Fitting a minibinder to an exposed strand edge of an Lrp/AsnC regulator

An exposed β-strand edge beside a helix sets a binder a mixed chemical problem. The strand offers backbone groups that need hydrogen-bond partners, while the neighboring surface places hydrophobic side chains among polar and charged ones. The target here is a leucine-responsive regulatory protein from Cohnella, a transcriptional regulator of the Lrp/AsnC family, and the binder is a 64-residue minibinder.

Target sequence: MVNQAIDDIDLRILNALLNNALLSNKEIGETVHLTGQAVGARVRKLQDLGVIEGYTLRWNPELIGLHVHAFLIVFMNANHTHQAFLEFVRSTEAVTEVHRVGGEGCYWLRVRISTVAALNKLLEDVLKFGNYKLSISIEKVK

Starting binder sequence: GLVTVKAYRDGNDLVVIIKDEETNKKYRYVYKNVSKSEVVKIILKIIEELLKKGLPFVLYFYYQ

In silico complex, binder last:
């Protein structure tokens, strides 16, 4: 039986991993005053509860040639095109994040792509499904 | 500092309305009798000009 309460020590361990997921349990233990084994048990608890969903990395797409960072709101034309649209976005590498949204539009997309010309080609494909609202990131502030 | 661009087809024409949200000035451009490929080139040019000026913008495209 896993203890389901998430306490302050669990949150400190989570914060340490959010800042550097490569920290060993021993290294984390030094800051939260626990053994590496005790930290490991708490990390497993956080994973079992789904607080930790997995590990990935932060990256800088611009440095590998993806110079355009854009956001799209898509206004779908009809209900039967939703399945085709989902297939399209799932197969489109430049679309790195998709949300079905409430409020404005039907879907919100994050696009990371090499050039404005490539973006414009993607926009042509999106028009097959609906109208769009385009914003392009000028500066990442946080 | 926001520019709003609304582009839509009106029959065979492309209408582009550009609004400077700071001054509320609107500029209306009508591209008469344009093909699909010409529309694509016009939209590309608009995006490139706004990025060159470093202006934050939002662009709506309505296909009819």

All structures and outcomes here are computed from predicted models of the interface, and none is measured.

The binder's fourth strand runs along the target's edge, with L59 and F61 making backbone hydrogen bonds to target L134 and Y132, respectively. The binder's helix lays V40, L44, I47, E48 and L51 across a surface that includes target V116, N120, E124, L134 and I136. Each round mutates the best design so far, called the parent sequence, and is compared with it. Mutations always refer to the binder.

Round 1 tests F57Y+F61L, both on the pairing strand. F57 rests against target I136, and F61 against target L127 and Y132. The variant ranks far lower, and no reliable binding arrangement emerges. Either the added hydroxyl or the lost ring could disturb the packing, but the pair does not separate them.

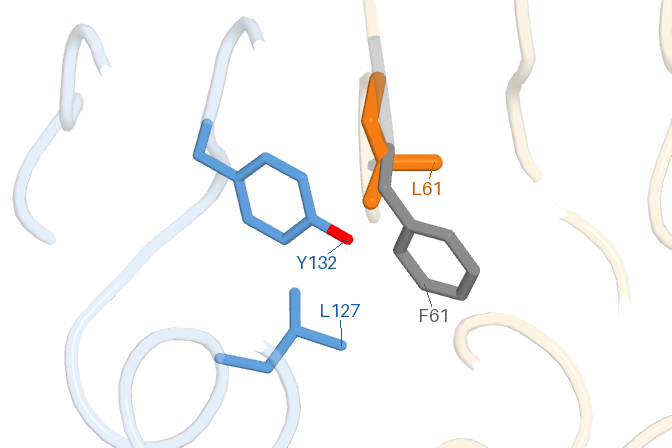
F61L beside target L127 and Y132, with the old side chain in gray, the new one in orange and target residues in blue. Here and below, any dashes link polar atoms that lie close in one sampled model; the text follows the consensus of the predictions, so the two can differ.

Round 2 combines I47V+F61Y. Helix residue I47 touches target V116 and L134, while F61 meets target L127 and Y132. The predicted effect is strongly negative, and the binder's placement becomes uncertain. Valine may leave a gap under the helix, or tyrosine may push a hydroxyl into a largely hydrophobic contact.

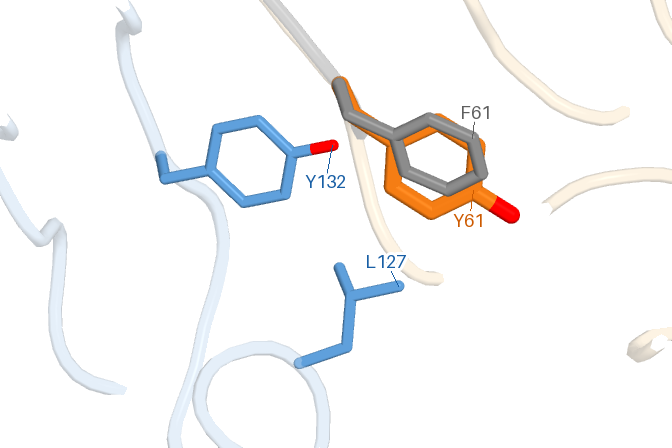
F61Y with target L127 and Y132.

In round 3, I43F+L51E changes two helix positions. I43 only grazes target N120 and Y132, and L51 leans on target I136. The modelled interface deteriorates sharply, leaving no dependable contacts to inspect. Crowding by the new ring and a charge beside a hydrophobic residue are both possible causes.

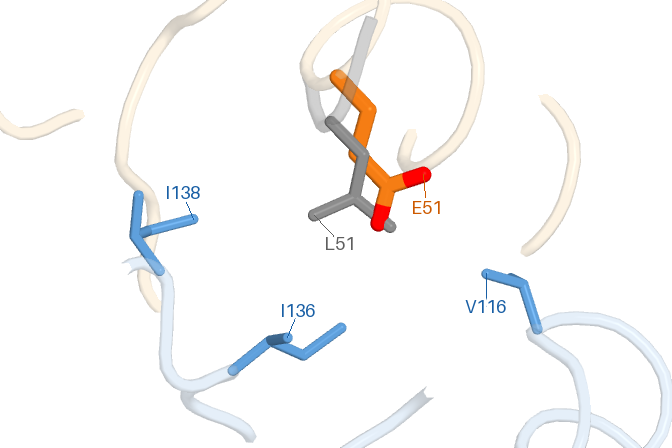
L51E overlaid on the earlier design's pose, near target V116, I136 and I138.

Round 4, I43V+F57A, trims both the marginal I43 and the F57 ring that covers target I136. It is predicted to be strongly deleterious, with no well-defined complex. Losing the ring is the larger chemical change and a plausible cause, although valine may contribute.

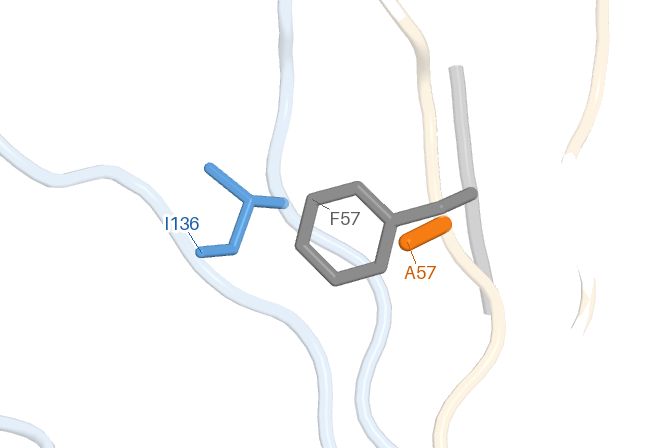
F57A and target I136, with the variant superimposed on the earlier pose.

Round 5 makes the single mutation L59A. The leucine pairs with the backbone of target L134 and sets its side chain against target Y132. This design ranks far below the parent sequence and cannot be placed with confidence. Alanine can make the same backbone bonds, so the loss probably reflects side-chain packing, either at the interface or within the binder.

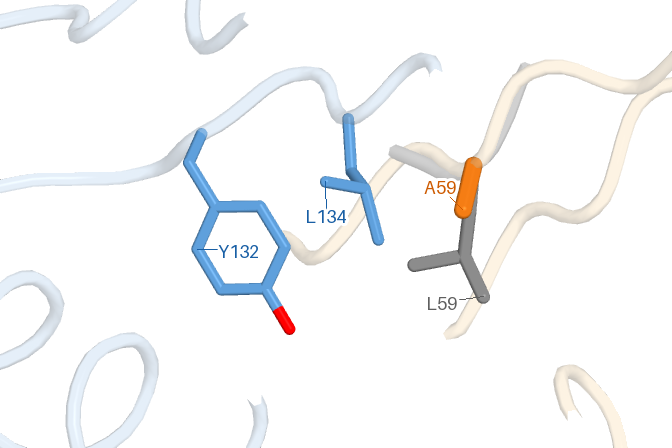
L59A laid onto the earlier pose, beside target Y132 and L134.

Round 6 introduces Y60D, at a strand position whose ring lies along target K133. The predicted effect is large and negative, and the binding geometry is unresolved. An acid might seem a natural partner for lysine, but aspartate cannot cover its hydrocarbon stem as a ring can. Aspartate also forms strands poorly and may be repelled by nearby target E104.

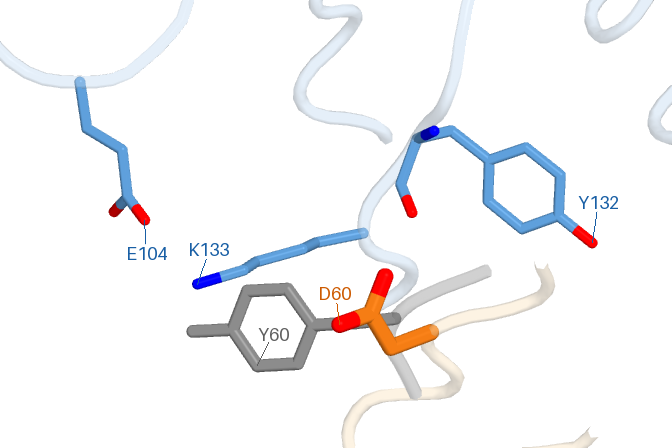
Y60D among target E104, Y132 and K133.

Round 7 revisits the contact between F57 and target I136, using F57L alone. The variant ranks much lower, without a trustworthy model of the complex. Since leucine is also hydrophobic, the position seems to depend on the size or flat shape of phenylalanine.

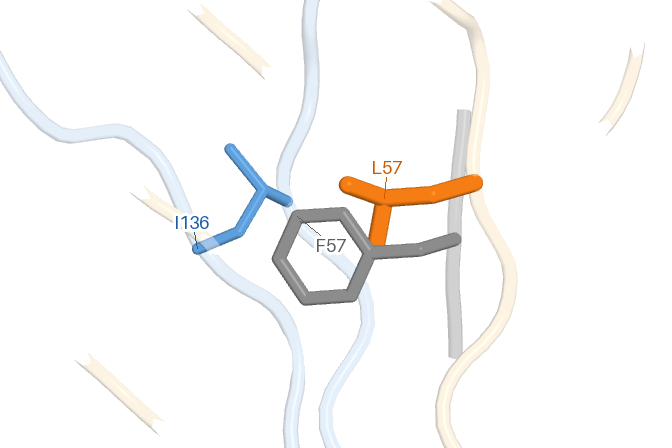
F57L next to target I136.

Round 8 tests I47A+Y63V. I47 contacts target V116 and L134, while Y63, in the binder's tail, touches target L127 and bonds through its backbone to target N131. The pair is predicted to be highly deleterious, and no convincing placement is found. Both side chains shrink, so lost packing at either site could be responsible.

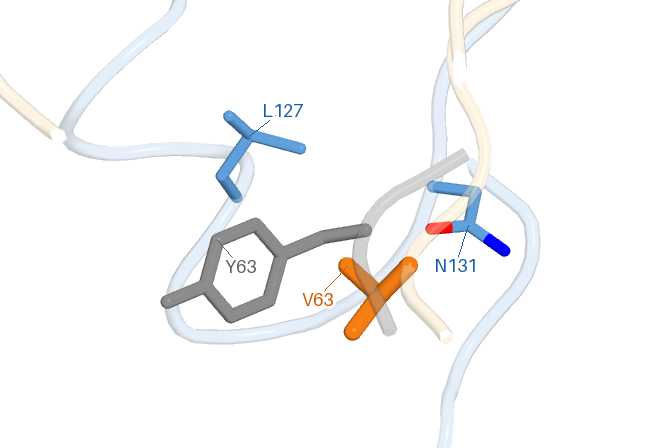
Y63V superimposed on the earlier pose, with target L127 and N131.

Round 9 brings E48K+L59F. Helix residue E48 touches target V116, and L59 sits against target Y132 in the paired strand. The modelled interface deteriorates severely, and its contacts cannot be assigned reliably. The ring may be too bulky for the leucine's space, but the charge reversal cannot be excluded as a cause.

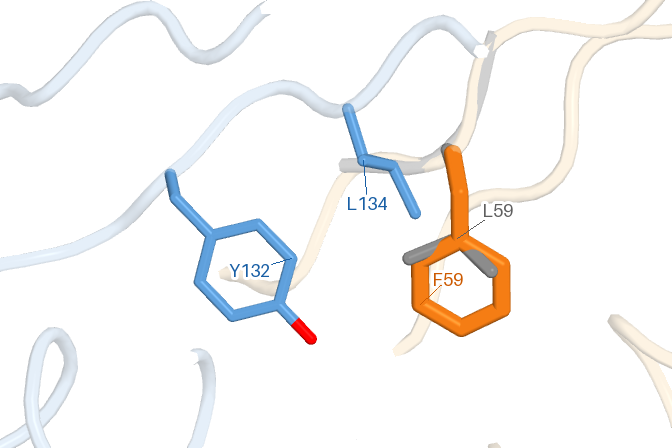
L59F overlaid on the earlier pose, near target Y132 and L134.

In round 10, I43L+Y63F reshapes the side chain that skims target N120 and Y132 and removes the hydroxyl from the ring on target L127. The design ranks far lower. Its position on the target is uncertain, so contacts offer no explanation for so large an effect.

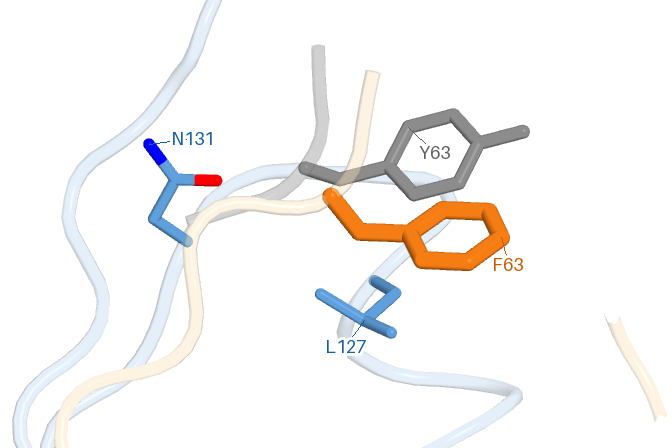
Y63F laid onto the earlier pose, beside target L127 and N131.

Round 11 pairs Y60W+Y63T, replacing the tyrosines on target K133 and L127, respectively. The combination is predicted to be roughly neutral, and the starting design remains the parent sequence. W60 keeps the K133 contact and reaches target F75, while T63 retains the tyrosine's contacts and adds a hydrogen bond to target N131. Binder I47, however, loses touch with target L134, so gains and losses may cancel.

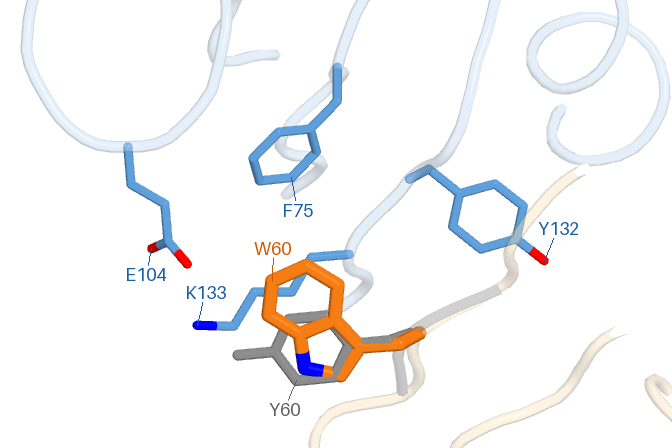
Y60W with target F75, E104, Y132 and K133.

Round 12 tests F61V+Y63D. Both original rings touch target L127, and F61 also lies against target Y132. The variant ranks higher and becomes the parent sequence. The smaller residues preserve those contacts and their backbone bonds. Binder Q64 gains hydrogen bonds to target N77 and the L127 backbone and settles against G130, although binder L59 loses its contact with target Y132. Removing bulk may let the tail fit more closely, but neither mutation can be credited alone.

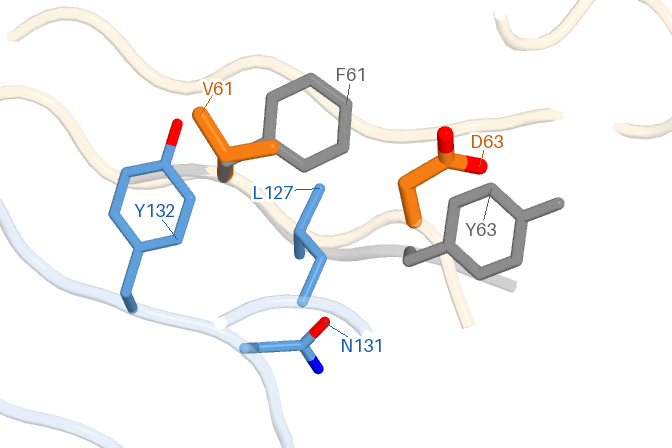
F61V+Y63D beside target L127, N131 and Y132.

Round 13 makes V40S in the helix, where valine rests against target E124. The modelled interface improves greatly, and the mutation is carried forward. Serine keeps that contact and forms side-chain hydrogen bonds to target N120 and E124, with its backbone also bonded to N120. A small hydroxyl group probably suits this amide and carboxylate better than valine, whose side chain covers polar atoms without offering them a partner.

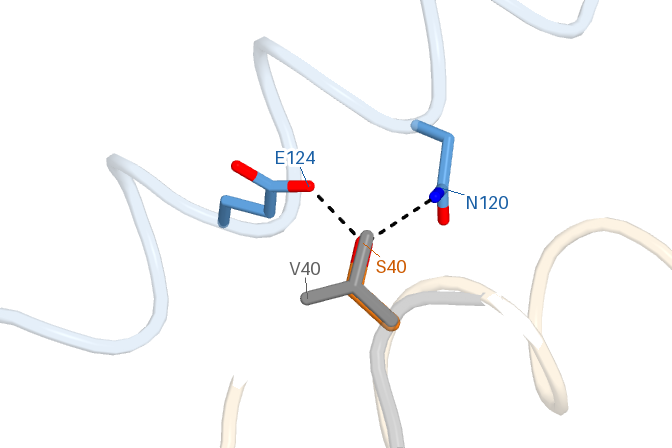
V40S with target N120 and E124.

Round 14, V61I, adds one carbon to the valine that contacts target L127 and Y132. The predicted effect is strongly negative, so valine stays. Isoleucine keeps the same local contacts, but binder Q64 loses its hydrogen bond to target N77. Size alone is an unlikely explanation, because the starting design accommodates phenylalanine here. The extended branch may instead shift the strand and the tail beyond it.

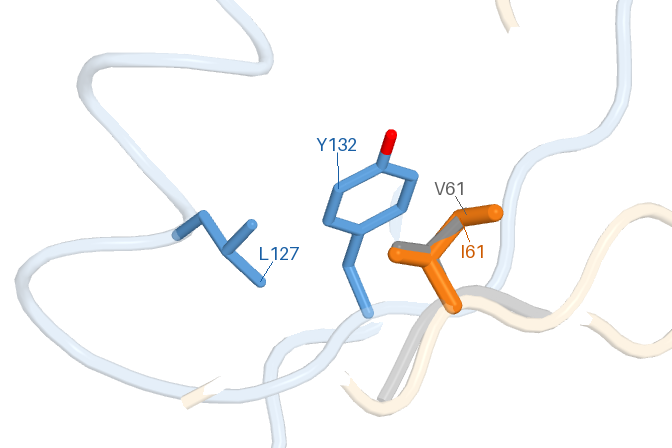
V61I against target L127 and Y132.

Round 15 applies L44M+I47Q to the helix. L44 lies on target V116 and N120, and I47 bridges target V116 and L134. The variant ranks far below the parent sequence. M44 trades V116 for target A117, while Q47 leaves L134 and hydrogen-bonds to N120. Binder S40 loses its bonds to target N120 and E124, suggesting that the helix shifts at a cost the new bond cannot repay.

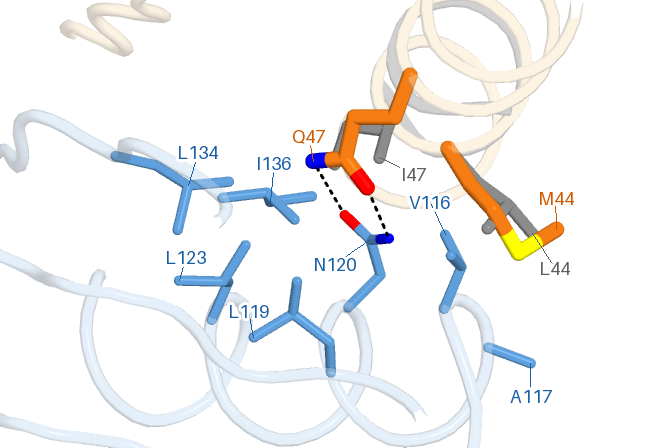
L44M+I47Q amid target residues including V116, A117, N120 and L134.

Round 16 tests V58R+Q64V. Strand residue V58 touches target K133, and terminal Q64 bonds to target N77 and the backbone of L127 and G130. The pair is predicted to be deleterious and is dropped. R58 brings a positive charge close to K133, and V64 touches L127 but lacks the glutamine's hydrogen bonds. Either change could outweigh a new bond between binder Y60 and target E104.

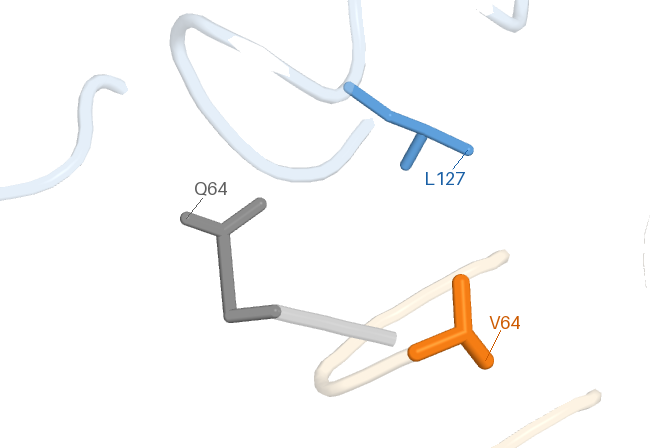
Q64V near target L127, with the old binder laid onto the new pose.

Round 17 combines L51E+Q64N, changing the leucine on target I136 and the glutamine bonded to target N77, L127 and G130. The predicted effect is positive, and both mutations enter the parent sequence. E51 still touches I136, presumably through its methylene groups. N64 bonds to target N77 and the backbone of L127 and K128, nestles against N77 and G130, and uses its own backbone to bond to target N131. The shorter amide may fit this helix end better, though its effect is not isolated. L51E also appears in round 3, so that result may reflect I43F or the different parent sequence.

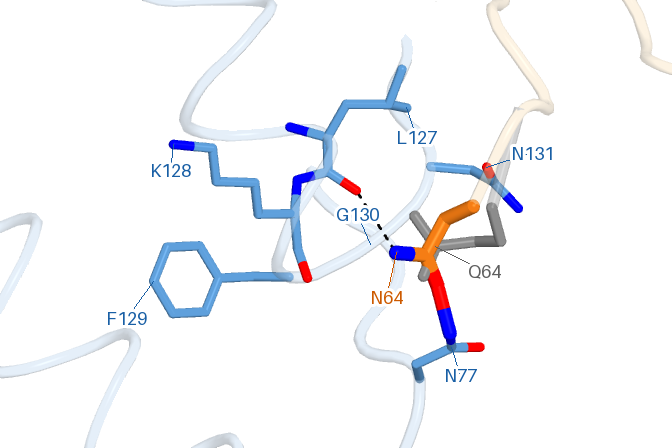
Q64N with target N77 and the segment from L127 to N131.

Round 18 introduces I43Q+Y62D. I43 has only glancing contact with target N120 and Y132, and strand residue Y62 rests on target N131. The design ranks lower and is set aside. Q43 hydrogen-bonds to N120 and Y132 and touches target L123, D62 bonds to N131, and the backbone of binder L44 gains a bond to N120. In the tail, however, D63 loses its backbone bond to N131, and N64 loses its packing against target N77 and its bond to K128. The new bonds apparently fail to compensate for the loosened tail or the cost of burying polar groups.

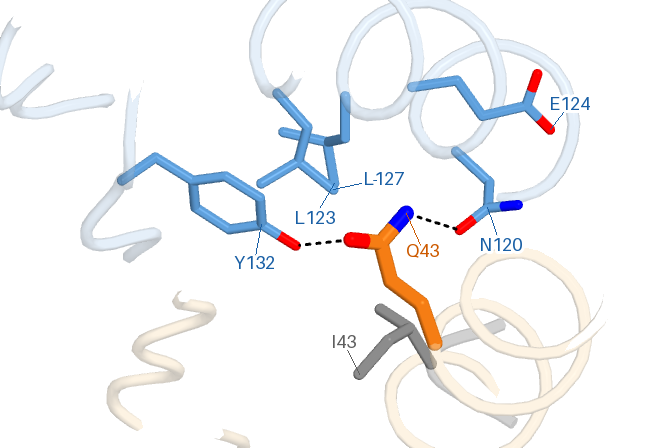
I43Q among target N120, L123, E124, L127 and Y132.

Round 19, E51D, shortens the acidic side chain that lies on target I136. The modelled interface deteriorates, and glutamate is retained. D51 touches target V116 instead, and binder P56 loses contact with target I138. With charge unchanged, reach is the likely difference, since both leucine and glutamate extend to I136.

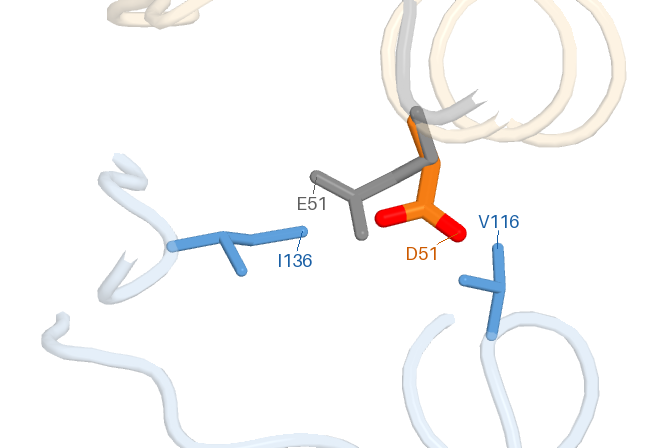
E51D with target V116 and I136.

The best design overall is the product of round 17, carrying V40S+L51E+F61V+Y63D+Q64N. It ranks far higher than the starting design, and its interface is predicted with confidence.

Final binder sequence: GLVTVKAYRDGNDLVVIIKDEETNKKYRYVYKNVSKSEVSKIILKIIEELEKKGLPFVLYVYDN

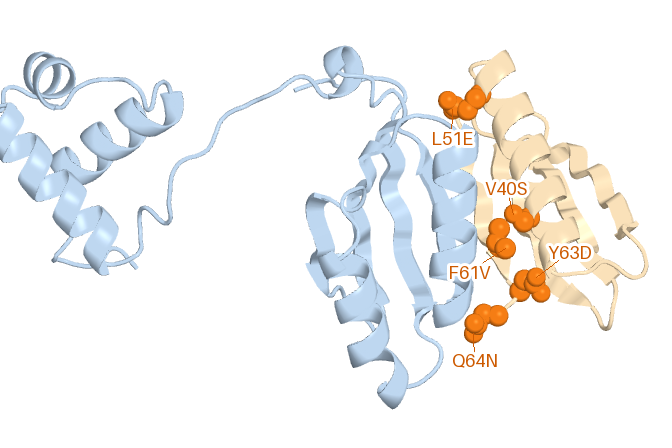
The final complex, with the target in pale blue, the binder in pale orange and side chains that differ from the start as orange spheres.

Against this target, the predictions favor a binder strand paired through positions 59 and 61 with target L134 and Y132, supported by closely fitted side chains. These are phenylalanine at 57 over target I136, leucine at 59, an aromatic ring at 60 along target K133, and valine rather than isoleucine at 61. On the binder helix, they favor serine at 40 for target N120 and E124, hydrophobic L44 and I47 around target V116, and enough length at 51 to reach I136. The preferred tail has aspartate at 63 and an amide at 64 that bonds to target N77 and the backbone at the end of the target helix.

The predictions argue against shrinking binder positions 57 or 59 and against aspartate at 51 or 60. Less certainly, because the evidence comes from paired mutations, they disfavor replacing I43 or placing a positive charge beside target K133. They also disfavor adding hydrogen bonds at the expense of those that hold S40 and the tail to the target.